# Designing a minibinder for a Streptomyces acetyltransferase

The target is a GNAT family N-acetyltransferase from Streptomyces, or possibly one domain of it, with this sequence: MTELPARMAGMGRYHLLLATGVRPVQQGWWGSEAVARDKFRRWIGEYGGMPGARLVLTDEETGEVLADWPDHG

Its site includes a strand running through V25, Q26, Q27, W29 and W30, loop residues such as G10 and M11, and a helical surface bearing K39, W43, E46 and Y47.

The starting binder has 81 residues: LRIILRPDGRLIIILPPRNGDRPYNVIEIFLPERYRPPGEVEVEVEEELEELSDRERERIADRIEGQYREPVRELLREAEI

Predicted starting complex, target first:
Amino acid sequence: MTELPARMAGMGRYHLLLATGVRPVQQGWWGSEAVARDKFRRWIGEYGGMPGARLVLTDEETGEVLADWPDHG
Amino acid sequence: LRIILRPDGRLIIILPPRNGDRPYNVIEIFLPERYRPPGEVEVEVEEELEELSDRERERIADRIEGQYREPVRELLREAEI
Repeated sequence: MTELPARMAGMGRYHLLLATGVRPVQQGWWGSEAVARDKFRRWIGEYGGMPGARLVLTDEETGEVLADWPDHG
Repeated sequence: LRIILRPDGRLIIILPPRNGDRPYNVIEIFLPERYRPPGEVEVEVEEELEELSDRERERIADRIEGQYREPVRELLREAEI
């Protein structure tokens, strides 16, 4: 068994994914929405210059997308 | 702070809560194929989440076998908590 579940018992509710196109670059889980939103902003600042970078912040208990980047704009 | 480098190239950082509060924060980074170890490597550091000194980063890197040391050192320099 080399696969890990996307979320394990004890992991945070809030999921942040950074991807370029369809390829994941990094992701994280945090237990606090405020912390996760802070990470969302920080990853935009640090990685937003990567070509095709996208971030999606999701509440995994409700299935809602709380934020995504970039905007249409 | 627990760092796991899996043979499939995933670098997993697990940050336990300071007061035993759940849940754990987890960060997973997908490394290039050249950084795959032959077997799973795990390092555990009991450290406050606010900062890692250069000395502490070197200690973590020293626990990792040589060919993976530089990627881990670079990652710890840029890690978010």

Its third strand, Y24 to F30, pairs with the target's strand through backbone hydrogen bonds. All structures and binding outcomes here are computed, not measured. Each design is compared with its parent, the best design so far.

1. What happens with N25->K and F30->D, both in the binder's third strand? The design ranks far worse. In the parent, N25 rests against target W30 and hydrogen-bonds to the backbone of G31, while F30 covers target P24, V25 and Q26. The variant cannot be placed reliably on the target. Charges are plausibly costly on these surfaces, though either swap could be responsible.

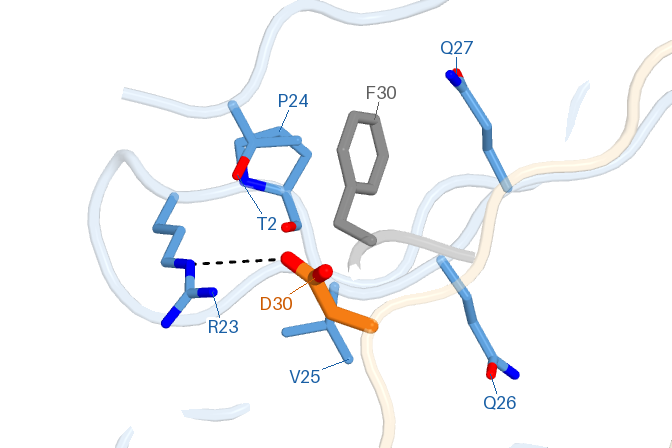
F30->D is shown near target P24, V25 and Q26, with the old side chain gray, the new one orange and target residues blue. Each close-up shows one of several predicted models, with close polar atoms joined by dashes; the text follows the consensus of the predictions, so the two can differ.

2. What about R6->L in the first strand and E80->Q near the binder's end? Predicted affinity is much higher, and this becomes the parent. Position 6 has no lasting contact either way. E80 sat near the similarly charged target E46, whereas Q80 lies against target P51 and hydrogen-bonds to its backbone. The binder shifts, forming salt bridges from D62 to target K39 and R42, and from E65 to K39. Relief of repulsion may contribute, but neither swap is tested alone.

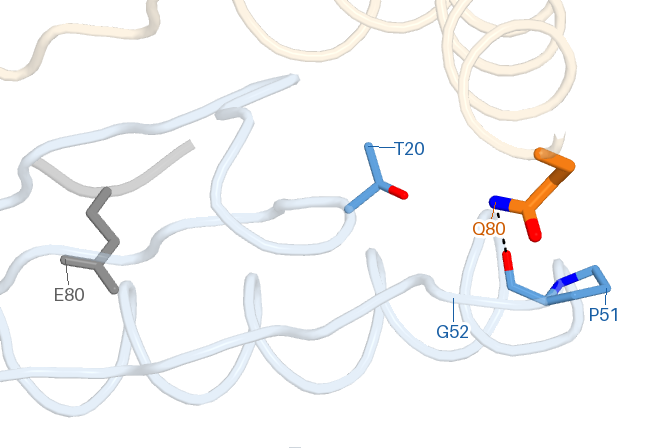
E80->Q is shown near target T20, P51 and G52, with the old binder laid onto the new pose.

3. How does the pairing strand take V26->L and E28->T? These swaps are predicted to impair binding. L26 retains valine's contacts with target M11 and W29 and also reaches L4. T28 keeps the backbone pairing with target Q27 but loses glutamate's additional hydrogen bond to it. That loss may outweigh the added packing.

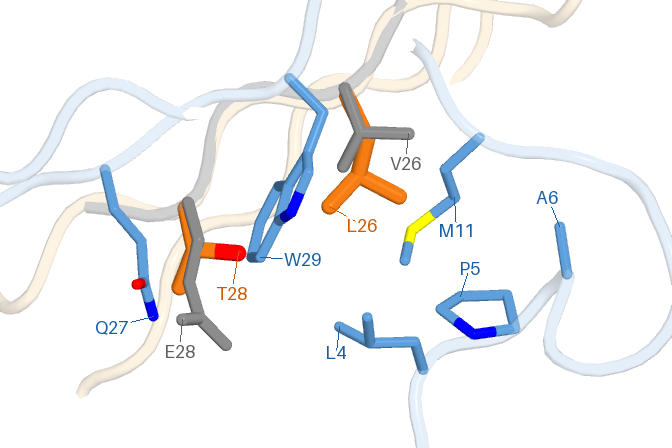
V26->L and E28->T appear with target L4, M11, Q27 and W29.

4. What do R69->M and L75->K do in the binder's helix? They lower predicted affinity. M69 still meets target Y47 and adds V25 and Q26, but cannot form arginine's salt bridge with target E46. K75 gives up leucine's contact with target V25. Binder V72 and L76 also lose packing, suggesting that the helix sits less snugly.

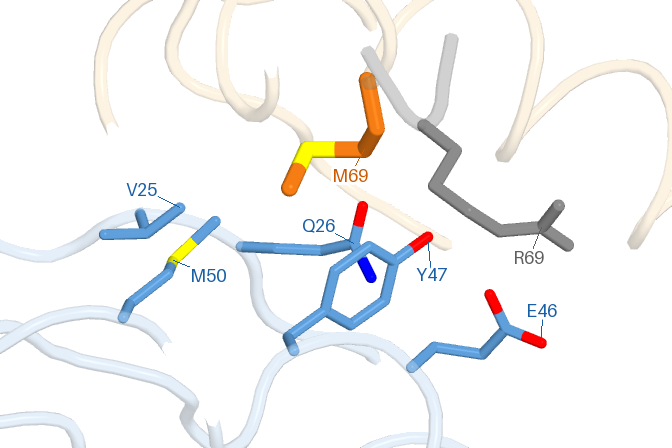
R69->M is drawn among target V25, Q26, E46 and Y47.

5. And V26->D in the strand, with R69->N in the helix? This design ranks far below the parent. V26 had nestled against target M11 and W29, and R69 had bridged to target E46. No dependable arrangement emerges for the variant, but putting a charge on a nonpolar patch while removing a salt bridge could explain the result.

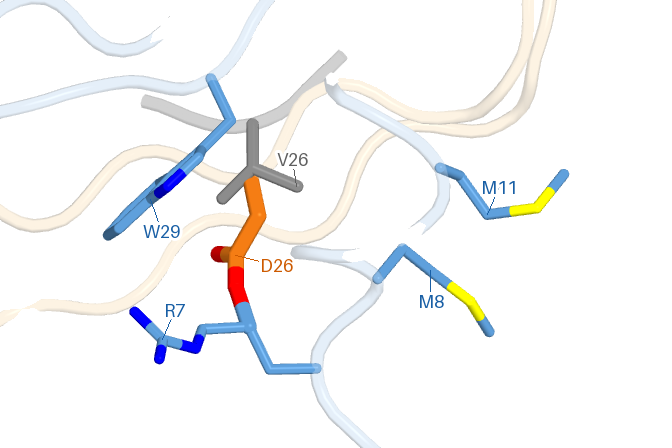
V26->D is shown beside target M8, M11 and W29.

6. Where do R10->Y in the second strand and E78->D in the helix leave us? The design ranks worse. R10 only grazed target P5, Y10 makes no stable contact, and position 78 has none before or after. Binder F30 loses its contact with target P24, but the local contacts offer no clear explanation.

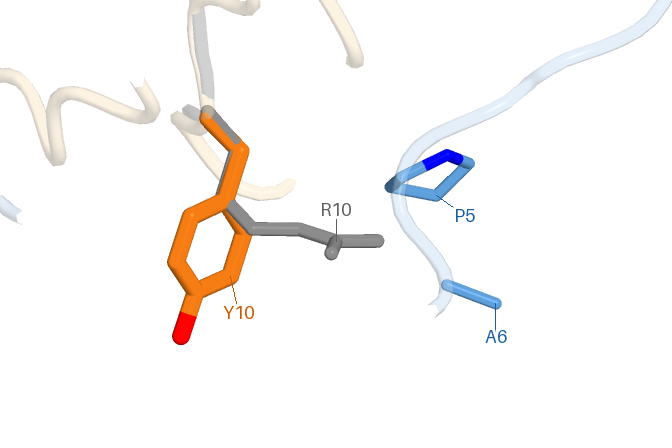
R10->Y appears with target P5 and A6.

7. What if the strand takes F30->Q and the helix L75->F? Predicted affinity is much lower. Q30 preserves the backbone bond to target V25 but loses the ring's packing against P24 and V25. F75 also fails to keep leucine's contact with V25. The binder moves, and the salt bridges of its D62 and E65 disappear. Covering target V25 from both strand and helix may help hold the binder in position.

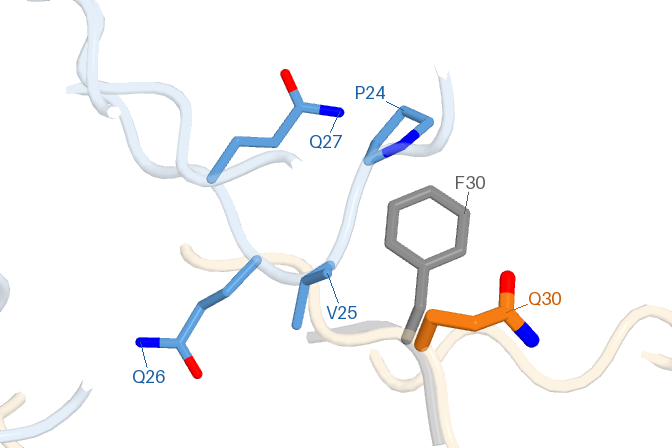
F30->Q is drawn alongside target P24, V25, Q26 and Q27.

8. How do R69->K in the helix and Q80->T in the final loop fare? They are predicted to destabilize the complex greatly. K69 keeps the positive charge but loses arginine's contacts with target E46 and Y47. T80 leaves target P51, and its backbone bonds to target K39 instead. The binder shifts, breaking the salt bridges of D62 and E65. Similar chemistry evidently need not preserve geometry, although the two swaps' effects cannot be separated.

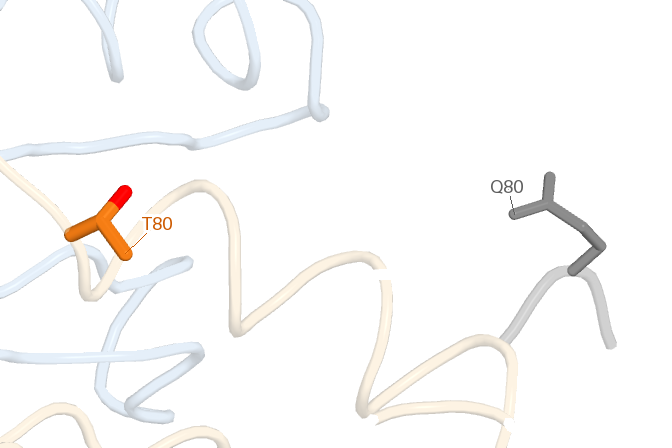
Q80->T is shown with the old binder laid onto the new pose and no target residue near enough to draw.

9. What follows from N25->I in the strand and L76->Y in the helix? Predicted affinity is lower. I25 still touches target W30, but its side chain cannot hydrogen-bond to G31. L76 contacted target T20, V25, Y47 and M50, whereas tyrosine keeps only T20 and M50, perhaps because its ring fits less well. Binder R73 also loses its packing against target Y47.

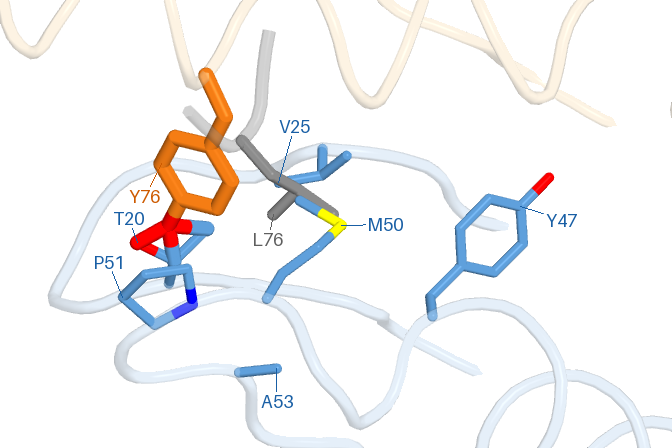
L76->Y appears among target T20, V25, Y47 and M50.

10. What about N25->F in the strand, paired with R73->S in the helix? The design ranks far worse. F25 lies against target W30 and K39 but lacks asparagine's bond to G31. The short S73 retains target M50 while losing Y47 and a hydrogen bond to the backbone of E46. Binder Y24 also loses its backbone bond to target G12. Extra bulk seems a poor substitute for these directional interactions.

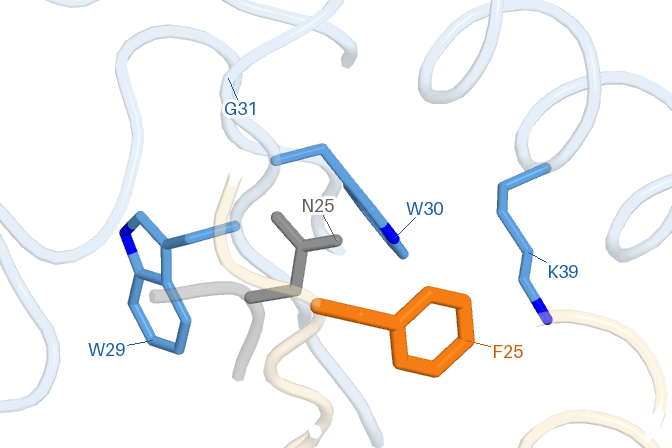
N25->F is shown near target W29, W30, G31 and K39.

11. How does the third strand respond to V26->P and F30->L? The pair is predicted to impair binding severely, and no trustworthy placement is found. V26 had paired with the backbone of target W29, and proline lacks the amide hydrogen that strand pairing uses. That is a likely cause, though leucine may also cover target P24 and V25 less well than phenylalanine.

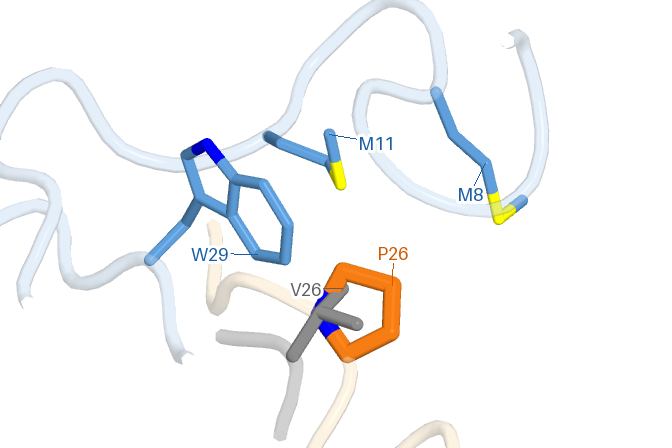
V26->P is drawn near target M8, M11 and W29, with the variant laid onto the earlier design's pose.

12. What comes of E58->L in the helix and Q80->A in the final loop? This design ranks better and becomes the parent. E58 only brushed target V35, whereas leucine settles against it, a sensible nonpolar match. A80 gives up glutamine's hydrogen bond and scarcely reaches target P51. That bond therefore appears dispensable, at least alongside L58.

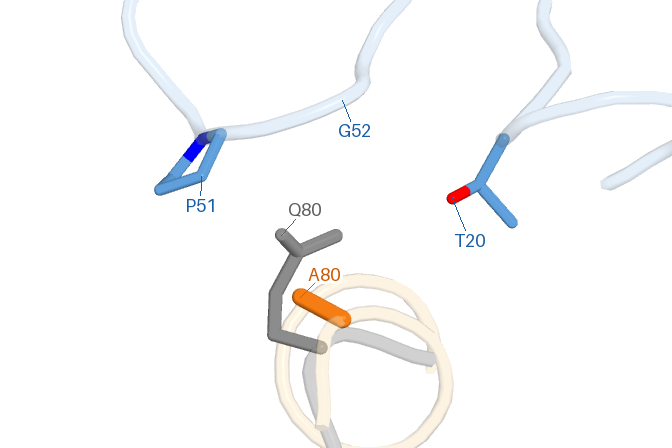
Q80->A appears with target T20, P51 and G52.

13. What if two neighbors in the pairing strand shrink, through E28->D and I29->A? Predicted affinity is far lower. D28 keeps its hydrogen bonding to target Q27 and adds M8, and A29 still touches target Q26, so local contacts explain little. Farther along, binder N25 and I27 gain contacts, but Y24 loses its backbone bonds to target G10 and G12. Loosening that end of the strand may be the cost.

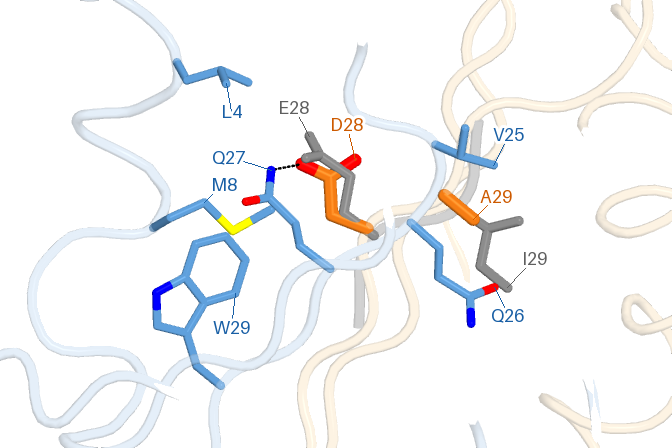
E28->D and I29->A are shown with target M8, Q26 and Q27.

14. What is the effect of I12->Y in the second strand and D21->P in the following loop? They are predicted to stabilize the complex, and both carry forward. Y12 reaches target P5, where isoleucine had no steady partner. P21 skims target G10, while aspartate made no lasting contact. Binder R22 and Y24 gain packing against target G10 and M8, respectively, though P23 leaves target G12. The longer side chain, a stiffer loop or both could contribute.

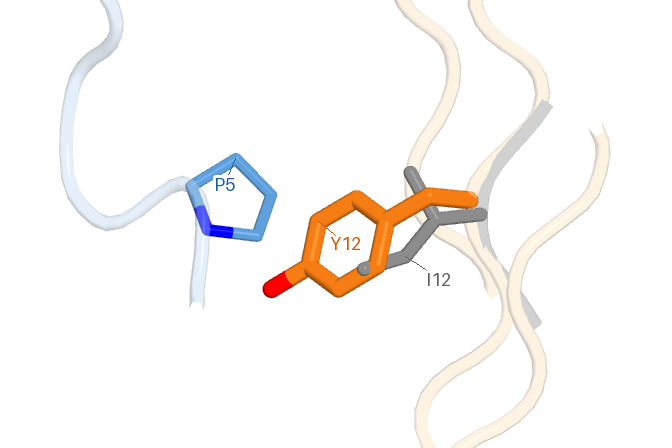
I12->Y is drawn beside target P5.

15. How does the helix handle E65->D and L75->I? The design ranks far worse. E65 had hydrogen-bonded to target Q26 and W43 and formed a salt bridge with K39, despite lying near E46. Aspartate, one carbon shorter, keeps none of this. I75 loses leucine's contact with target V25, and the binder shifts. Reach and branching seem to matter even when charge and hydrophobicity are conserved.

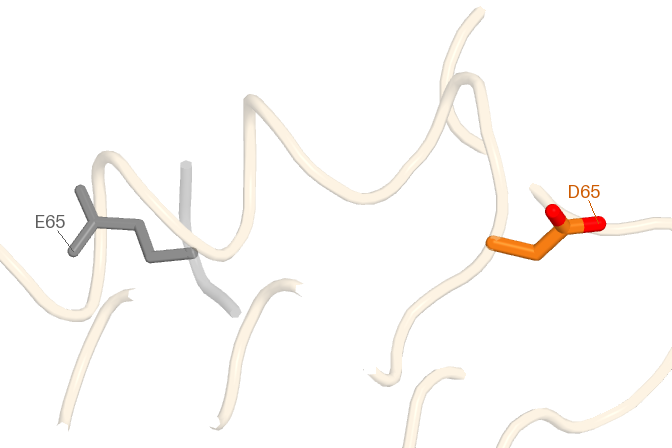
E65->D is shown with the old binder laid onto the new pose and no target residue within drawing range.

16. What do Y12->L and E28->Y do in the binder's strands? Predicted affinity is much lower. L12 loses tyrosine's contact with target P5. Y28 meets target L4 and stays paired with the backbone of Q27, but forfeits glutamate's other contacts with Q27. Binder R22, P23 and Y24 also lose packing, suggesting a looser fit against the target's loops.

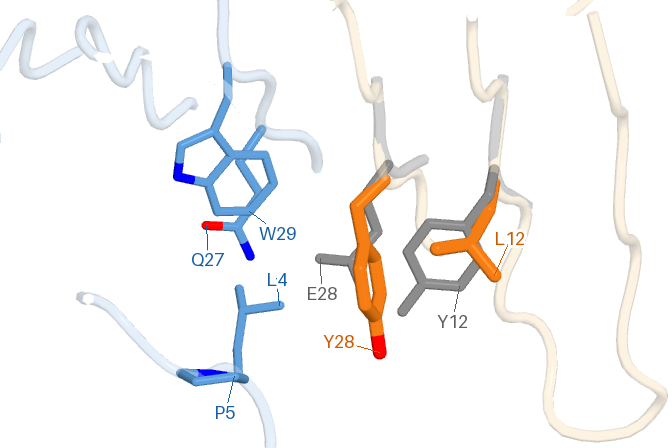
E28->Y and Y12->L appear with target L4, P5, Q27 and W29.

Design 14 is the best of the series, ranking far better than the start with a confidently predicted interface. It carries R6->L, I12->Y, D21->P, E58->L and E80->A: LRIILLPDGRLYIILPPRNGPRPYNVIEIFLPERYRPPGEVEVEVEEELEELSDRERLRIADRIEGQYREPVRELLREAAI

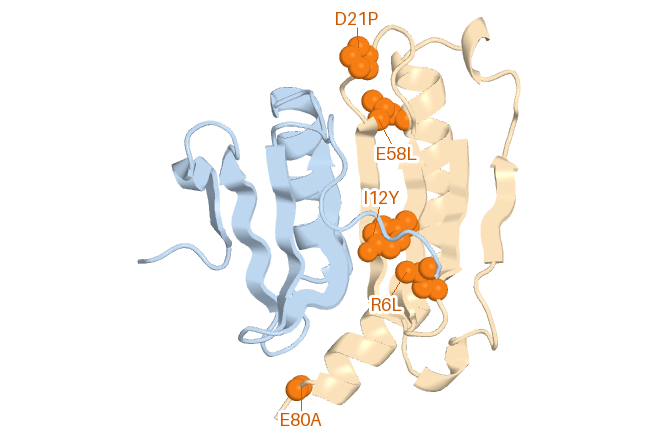
The whole final complex shows the target in pale blue, the binder in pale orange and side chains that differ from the start as orange spheres.

So what does this target want from a binder? The predictions favor a strand from Y24 to F30 with its backbone pairing intact. Along it, they favor asparagine at 25 to bond with target G31, valine at 26 against target M11 and W29, glutamate at 28 for target Q27, and phenylalanine at 30 over target P24 and V25.

On the binder's helix, they favor acidic D62 and E65 facing target K39, long basic R69 and R73 at target E46 and Y47, and leucines at 75 and 76 around target V25. At the margins, they favor the combination of L58, Y12, P21 and a neutral residue at 80. Because the swaps come in pairs, these individual preferences remain inferences.

The predictions disfavor charges on nonpolar patches, proline within the pairing strand and, probably, an acidic tail near target E46. They also caution against conservative-looking swaps that change the reach or shape of a well-placed side chain.